Design review of a minibinder against a SKP1-like protein

Target, a SKP1-like protein from Mesangiospermae: MSSLKKISLRSSDGEVFEVEEAVALESQTIKFLIEDDCAGSDIPISNVTSNILAKVLEYLKRHVEADDKAADDKAAADNDLKVFDAEFVKVDQKTLFDLILAANYLNIKGLLDLTCQTVADMIKGKTPEEIRKTFNIKNDFTPEEEEEVRRENAWAFE

Starting binder: NKKREKKKKYYYRLMKELADGFKKKGKIKDKDLLLLIIRKILKVNIPDEDMIEEIIEEMEKYLQ

Predicted structure:
Amino acid sequence: MSSLKKISLRSSDGEVFEVEEAVALESQTIKFLIEDDCAGSDIPISNVTSNILAKVLEYLKRHVEADDKAADDKAAADNDLKVFDAEFVKVDQKTLFDLILAANYLNIKGLLDLTCQTVADMIKGKTPEEIRKTFNIKNDFTPEEEEEVRRENAWAFE
Amino acid sequence: NKKREKKKKYYYRLMKELADGFKKKGKIKDKDLLLLIIRKILKVNIPDEDMIEEIIEEMEKYLQ
């Protein structure tokens, strides 16, 4: 029917993006806005800048395309998405946090899980001191407490 | 036991510090979003699921 129907989204800094409705509907927030308002006008996305919205739409377009391909070859589609997602999150920390905020605001579960997991993975295998340096956090552990945790989590520090 | 409680307290303090940092650096102020991130971090570092849930309960109180 109208898989080619276009939805206009306006970023917080005023840039307009035209996307297929199928892509826009992957956001529960945008889905509700479409259902409550006319699809013939710009849908304002007041908490997402243009550069971040562009990245969000890239993610959604690719995942919608993969869903279409899964009808023919699910294993190939899943593998392609795994590669895409791994490359998609190779971004600086500021962009990663901005994507987390956007995914949360737009209620895009897959993107939120991907980006939050990426933060967790950045910490994996690091000592508590290395983690604190990443986020400029004051160390209020005693030396004894640090050594005890280090011994009990030796697998994480090898 | 006493070692388990020390490990739990150590990670709880670290999670408080991380949550405060995420609020400041990441501008993440939504309590449920902070808890989601914290839970994912705990899961990659702590195999004891019961300890994770205990820490999350204390973090919920801290972040309210």

All structures and binding effects described here were computed rather than measured.

Variant 1. Leu14Phe + Ile41Ala left predicted binding about level with the starting design, which remained the current lead. In the binder's first helix, position 14 traded target Phe141 for Pro128 and Ile131, while binder Leu18 lost its contact with Ile131. In the second helix, alanine only grazed target Ala120 and Ile123, where isoleucine had packed. Either both mutations were tolerated or their effects cancelled.

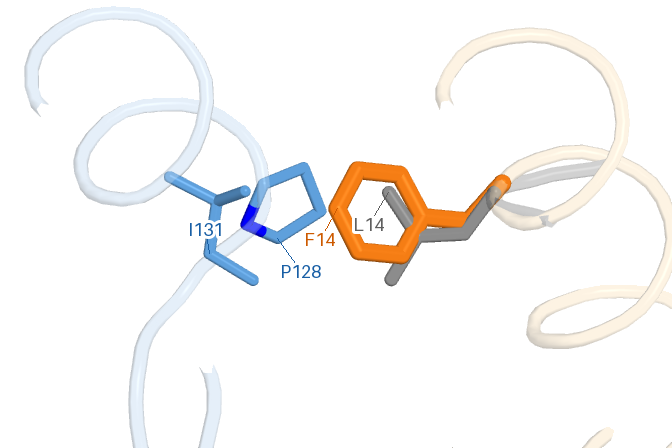
Leu14Phe near target Pro128 and Ile131, with the old side chain gray, the new one orange and target residues blue. Here and below, any dashes link polar atoms that lie close in one sampled model; the text counts only contacts that most of the models share.

Variant 2. Leu33Ala + Ile41Gln underperformed badly in silico. In the second helix, Leu33 had rested against target Ile100 and Asn104, and Ile41 against Ala120 and Ile123. The variant could not be placed reliably, so any explanation is tentative, but shrinking one hydrophobic anchor and making another polar probably undermined this helix.

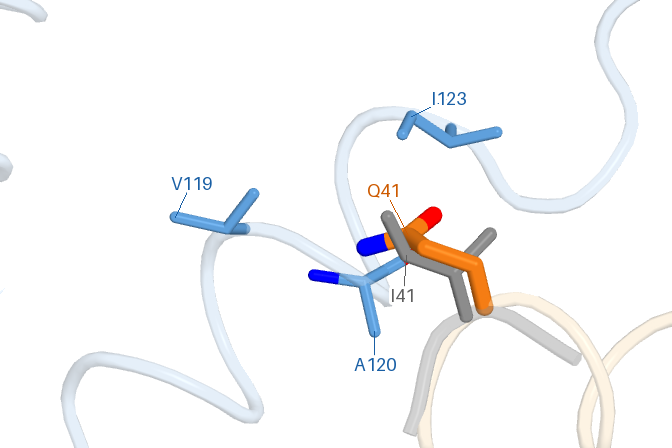
Ile41Gln laid onto the earlier pose, beside target Val119, Ala120 and Ile123.

Variant 3. Arg13Ser + Lys40Leu was much less likely to bind, by the model. Arg13 had formed salt bridges with target Asp140 and Glu145, hydrogen-bonded to the Asp140 backbone and lain against Phe141. Serine, short and uncharged, made no lasting contact. Leu40 kept target Cys116 but lost Gln117, so both mutations may have contributed.

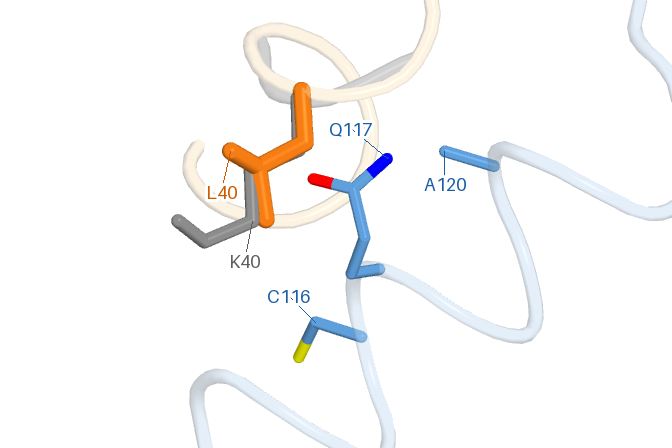
Lys40Leu with target Cys116, Gln117 and Ala120.

Variant 4. Arg13Glu + Phe22Ile was predicted to impair binding. Glutamate, poorly suited to the acidic residues that Arg13 had engaged, merely brushed target Asn153. Phe22 had sat among target Phe97, Val119 and Phe135, whereas the smaller isoleucine reached only Phe97. New contacts from binder Lys25 to target Gln93 and Phe97 evidently did not compensate.

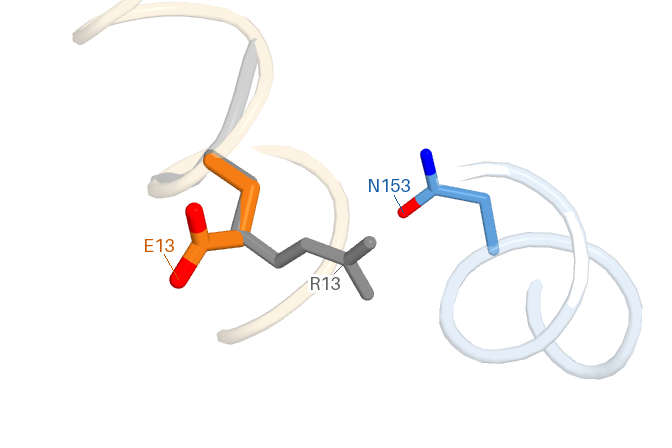
Arg13Glu near target Asn153.

Variant 5. Leu14Pro + Leu33Asp fell far behind the current lead in silico. Position 14 moved from target Phe141 to Ile131, and Asp33 lost target Ile100 and scarcely reached Asn104. The binder shifted, and its Leu36 left target Leu112 and Cys116. Proline tends to disrupt helices and aspartate is costly to bury, so either could have been responsible.

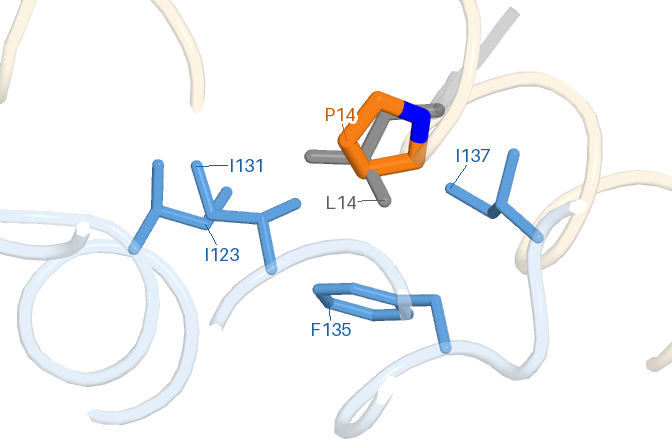
Leu14Pro with target Ile123, Ile131, Phe135 and Ile137.

Variant 6. Lys6Arg + Pro47Glu made binding less likely, by the model. Near the binder's N-terminus, position 6 exchanged target Glu148 for Trp155, which binder Lys3 also reached. Loop position 47 had no persistent target contact before or after. The contacts did not explain the decline, though removing proline may have loosened the loop.

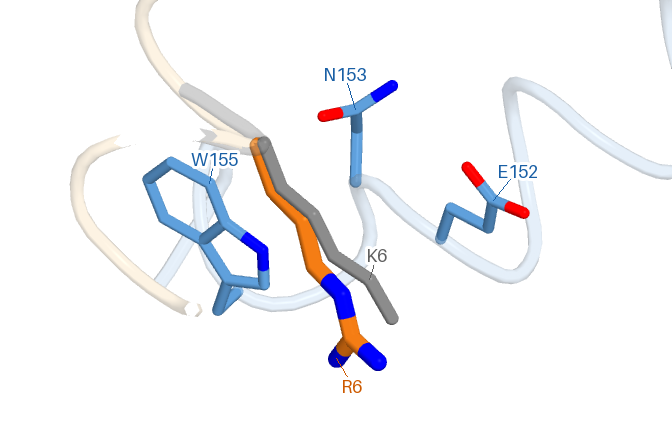
Lys6Arg beside target Glu152, Asn153 and Trp155.

Variant 7. Lys6Leu + Leu36Ala underperformed the current lead in silico. Leu6 left target Glu148 for Glu152, Trp155 and Ala156. Binder Lys2 and Lys3 also met Trp155, and Lys3 paired with target Glu158. Ala36, however, lost the contacts that leucine had made with target Leu112 and Cys116, a loss that plausibly outweighed the N-terminal gains.

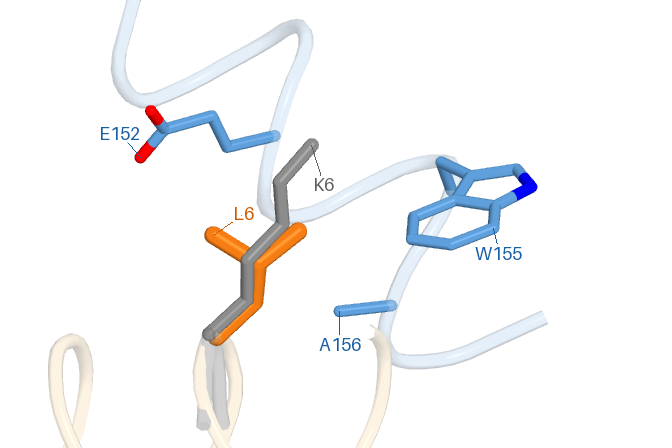
Lys6Leu with target Glu152, Trp155 and Ala156.

Variant 8. Leu36Tyr + Asn45Gln was predicted to improve binding and became the current lead. Tyrosine preserved the packing against target Leu112 and Cys116 and added a hydrogen bond to Asp113, suiting a hydrophobic patch with a polar edge. Asn45 had hardly reached target Ile123, but the longer glutamine hydrogen-bonded to its backbone. Binder Tyr10 also gained target Phe157. Neither mutation was tested alone, and both were carried forward.

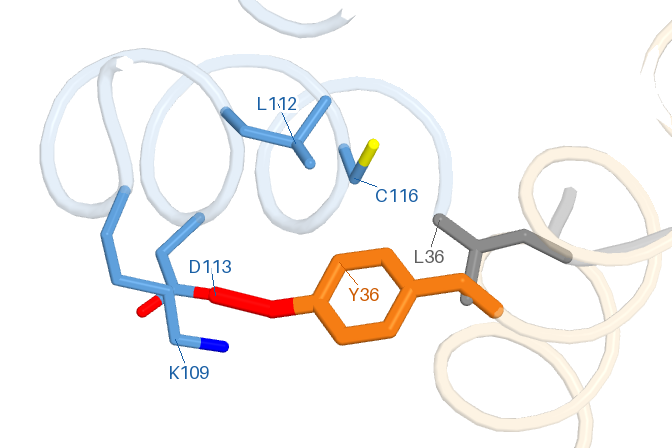
Leu36Tyr among target Lys109, Leu112, Asp113 and Cys116.

Variant 9. Phe22Arg + Tyr36Arg was predicted to impair binding severely. Phe22 had contacted target Phe97 and Phe135, while Tyr36 had engaged Leu112, Cys116 and Asp113. No trustworthy binding geometry emerged, but placing positive charges against both hydrophobic patches was a likely cause.

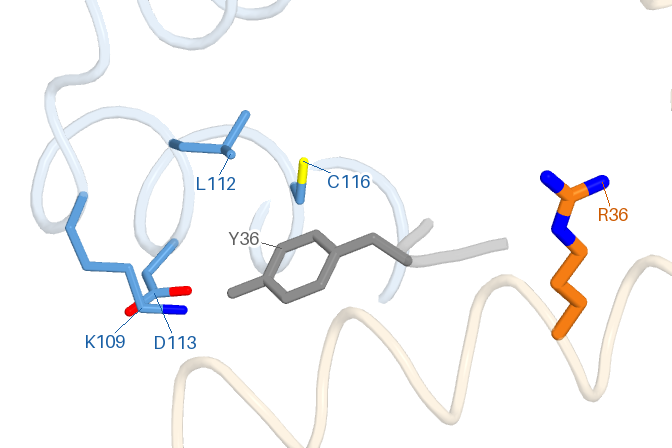
Tyr36Arg laid onto the earlier pose, near target Lys109, Leu112, Asp113 and Cys116.

Variant 10. Lys6Met + Lys40His outperformed the current lead in silico and replaced it. Both lysines had by now been only loosely engaged. Met6 settled against target Glu152 and Trp155, and His40 against Cys116 and Gln117. Binder Lys2 gained target Trp155, Lys7 gained Phe157 and Lys9 formed a salt bridge with Glu152, although binder Ile37 lost Cys116. Flexible methionine and a compact polar ring may have fitted these surfaces more closely, but the credit could not be divided.

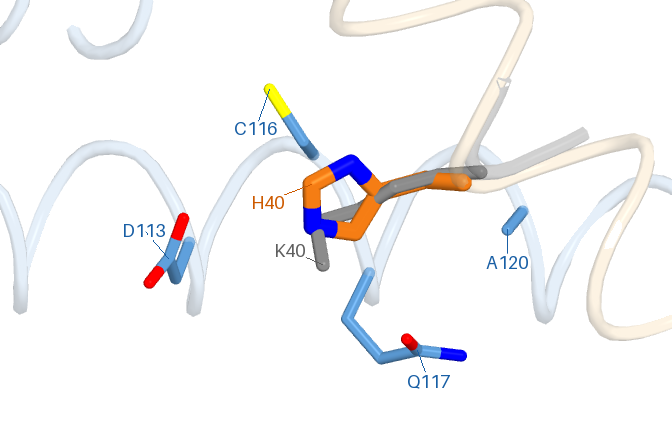
Lys40His with target Asp113, Cys116, Gln117 and Ala120.

Variant 11. Phe22Leu + Ile28Thr made binding far less likely, by the model. Leu22 retained target Phe97 but lost Val119 and Phe135. In the loop between the binder's helices, Thr28 kept target Leu101 but lost Phe97. Binder Leu18 also slipped from target Ile123 and Ile131 to Ile137. The smaller side chains apparently left this hydrophobic region underfilled.

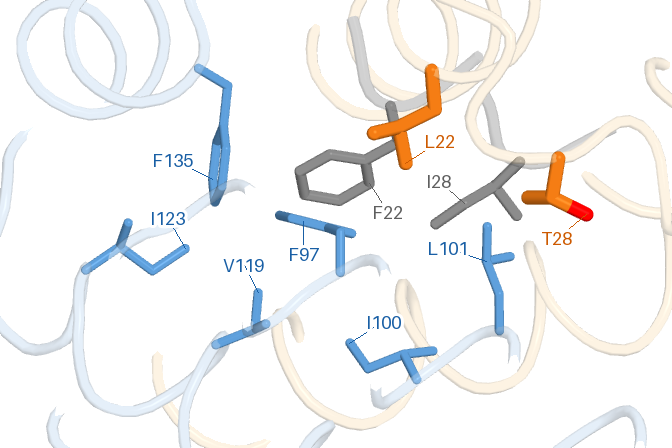
Phe22Leu + Ile28Thr with target Phe97, Ile100, Leu101, Val119, Ile123 and Phe135.

Variant 12. Arg13Lys + Lys27Ile underperformed in silico. In the current lead, Arg13 lay against target Phe141 and Val149 and paired with Glu152. Lysine held none of these contacts, and binder Lys9 lost its salt bridge too. Loop position 27 went from skimming target Leu101 to resting on Phe97. Position 13 thus seemed to need arginine's reach and flat guanidinium group as well as its charge.

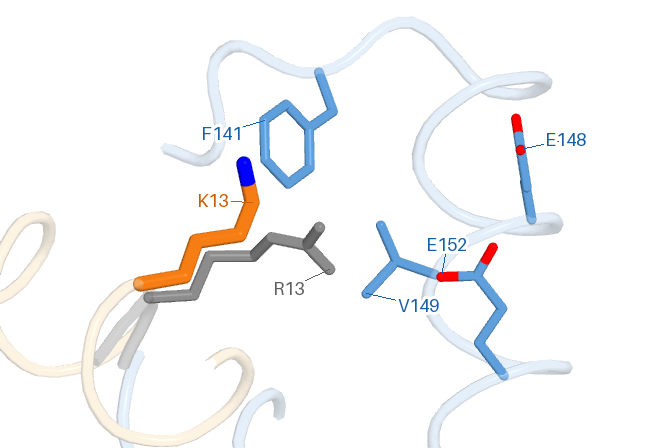
Arg13Lys near target Phe141, Glu148, Val149 and Glu152.

Variant 13. Lys25Gln + Lys27Arg was more likely to bind, by the model, and both mutations passed into the current lead. Neither lysine had made more than glancing contact. At the end of the first helix, Gln25 hydrogen-bonded to the backbone of target Phe135 and Asn136, while Arg27 hydrogen-bonded to target Gln93 and lay against Phe97. Together these apparently outweighed binder Phe22 losing target Val119 and binder Ile37 losing target Ile100.

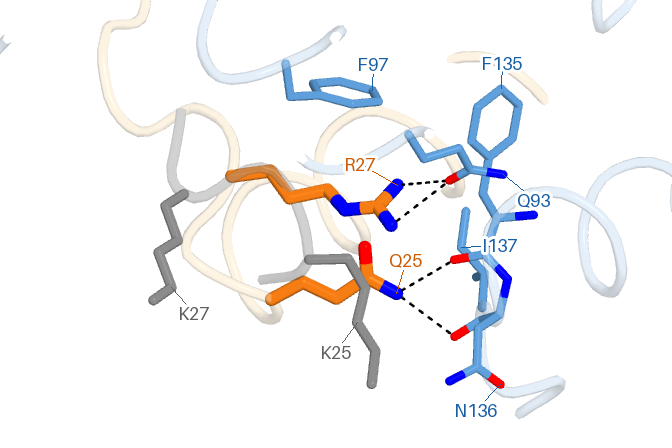
Lys25Gln + Lys27Arg with target Gln93, Phe97, Phe135, Asn136 and Ile137.

Variant 14. Tyr10Arg + Glu17Arg was predicted to weaken binding. Tyr10 had nestled against target Pro128, Asn153 and Phe157, whereas arginine only hydrogen-bonded to the Glu152 backbone. Binder Lys7 and Tyr11 lost Phe157 as well. Position 17 swapped its salt bridge to target Arg132 for bridges to Asp140 and Glu145 and contact with Phe141. The new charge pairs seemingly could not replace the aromatic packing.

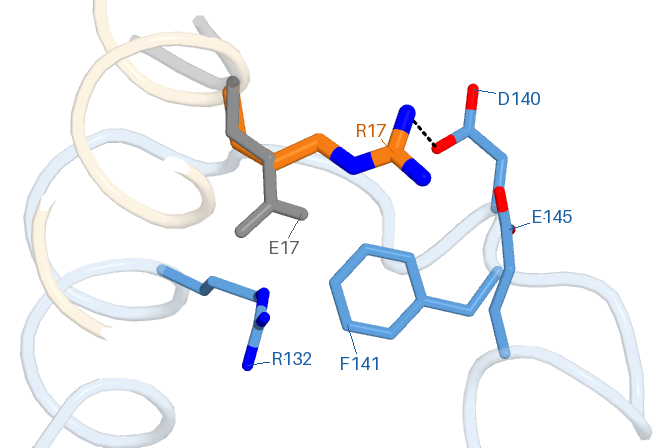
Glu17Arg with target Arg132, Asp140, Phe141 and Glu145.

Variant 15. Lys7Leu + Phe22Gln underperformed by a wide margin in silico. Leu7 gave up target Ala156 and Phe157 for marginal contact with Asn153 and Trp155, and neighboring binder residues lost contacts with the target's C-terminus. Polar Gln22 lost target Phe135 and only skirted Phe97. Both sites may have mattered, though the result matched the other replacements of Phe22.

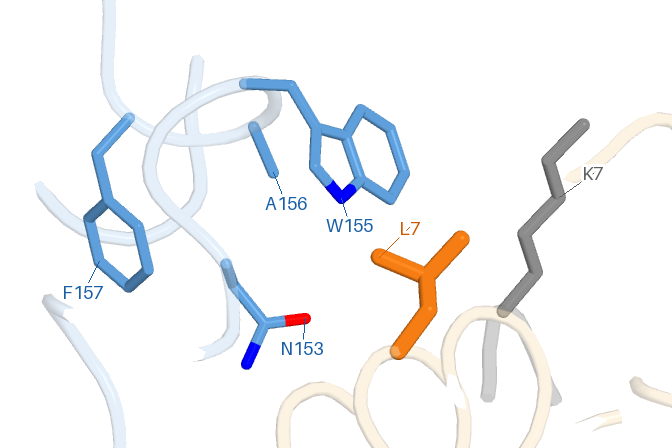
Lys7Leu near target Asn153, Trp155, Ala156 and Phe157.

Variant 16. Lys3Tyr + Lys7Trp lowered the modelled likelihood of binding. Lys3 had lain along target Trp155, hydrogen-bonded to its backbone and paired with Glu158, but tyrosine kept only a faint contact with Trp155. Trp7 retained target Ala156 and traded Phe157 for Trp155, while binder Lys2 and Met6 lost contacts. Bulky rings appeared less suited to this acidic, aromatic tail than flexible, charged lysines.

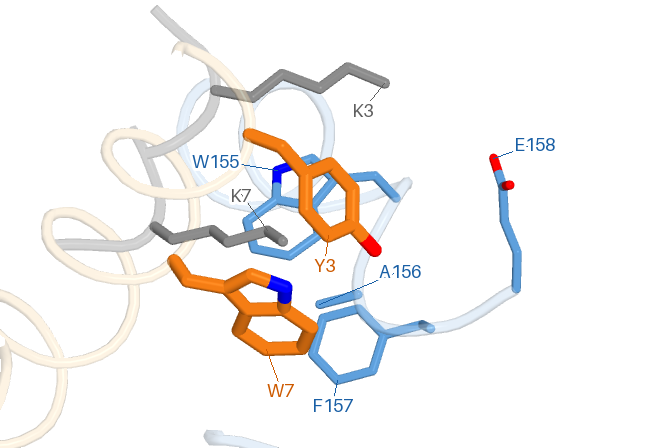
Lys3Tyr + Lys7Trp with target Trp155, Ala156, Phe157 and Glu158.

Variant 17. Tyr10Phe + Ile41Leu performed about as well in silico as the current lead, which was retained. Phe10 kept target Pro128, Asn153 and Phe157, suggesting that the ring mattered more than the hydroxyl. Leu41 kept target Ala120 and Ile123 and added Val119. Binder Val44 and Gln45 gained packing against Ile123 as Leu18 lost it.

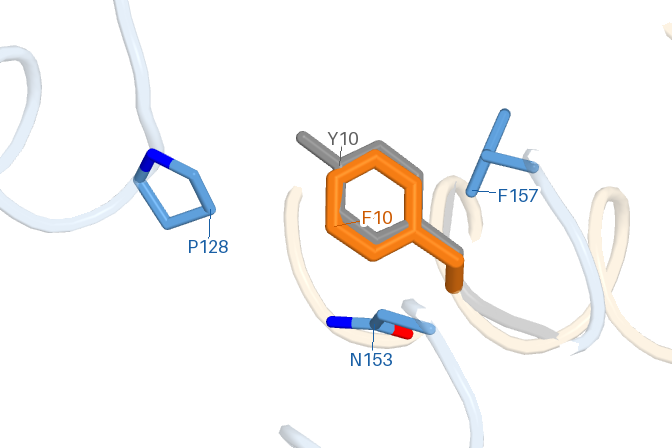
Tyr10Phe with target Pro128, Asn153 and Phe157.

The best design overall was variant 13, carrying Lys6Met + Lys25Gln + Lys27Arg + Leu36Tyr + Lys40His + Asn45Gln. It far outperformed the starting design in silico, and its interface was predicted with confidence.

Final binder: NKKREMKKKYYYRLMKELADGFKKQGRIKDKDLLLYIIRHILKVQIPDEDMIEEIIEEMEKYLQ

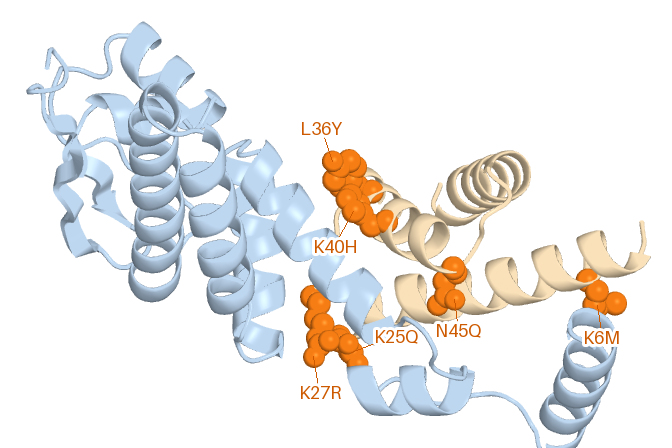
The final complex, with the target pale blue, the binder pale orange and side chains that differ from the start as orange spheres.

Since mutations always came in pairs, preferences at single positions remained inferences. The predictions favored a hydrophobic center, with binder Phe22 against target Phe97 and Phe135, supported by binder Leu14, Leu18, Ile28 and Leu33. They also favored an aromatic ring at binder position 10, against target Pro128 and Phe157. Position 41 accepted alanine or leucine, each alongside another mutation.

Around that center, the model favored side chains that packed closely or added hydrogen bonds: binder Tyr36 and His40 near target Cys116, Arg27 at target Gln93 and Phe97, and Gln25 and Gln45 reaching the target's backbone. For the target's C-terminal stretch, it favored binder Met6, lysines at 3 and 7, and Arg13 paired with target Glu152.

The predictions argued against replacing binder Phe22 or Arg13, even conservatively, and against shrinking Leu33 or the side chain at 36. They also disfavored charge on the hydrophobic patches, proline within the first helix and bulky rings at positions 3 and 7 together.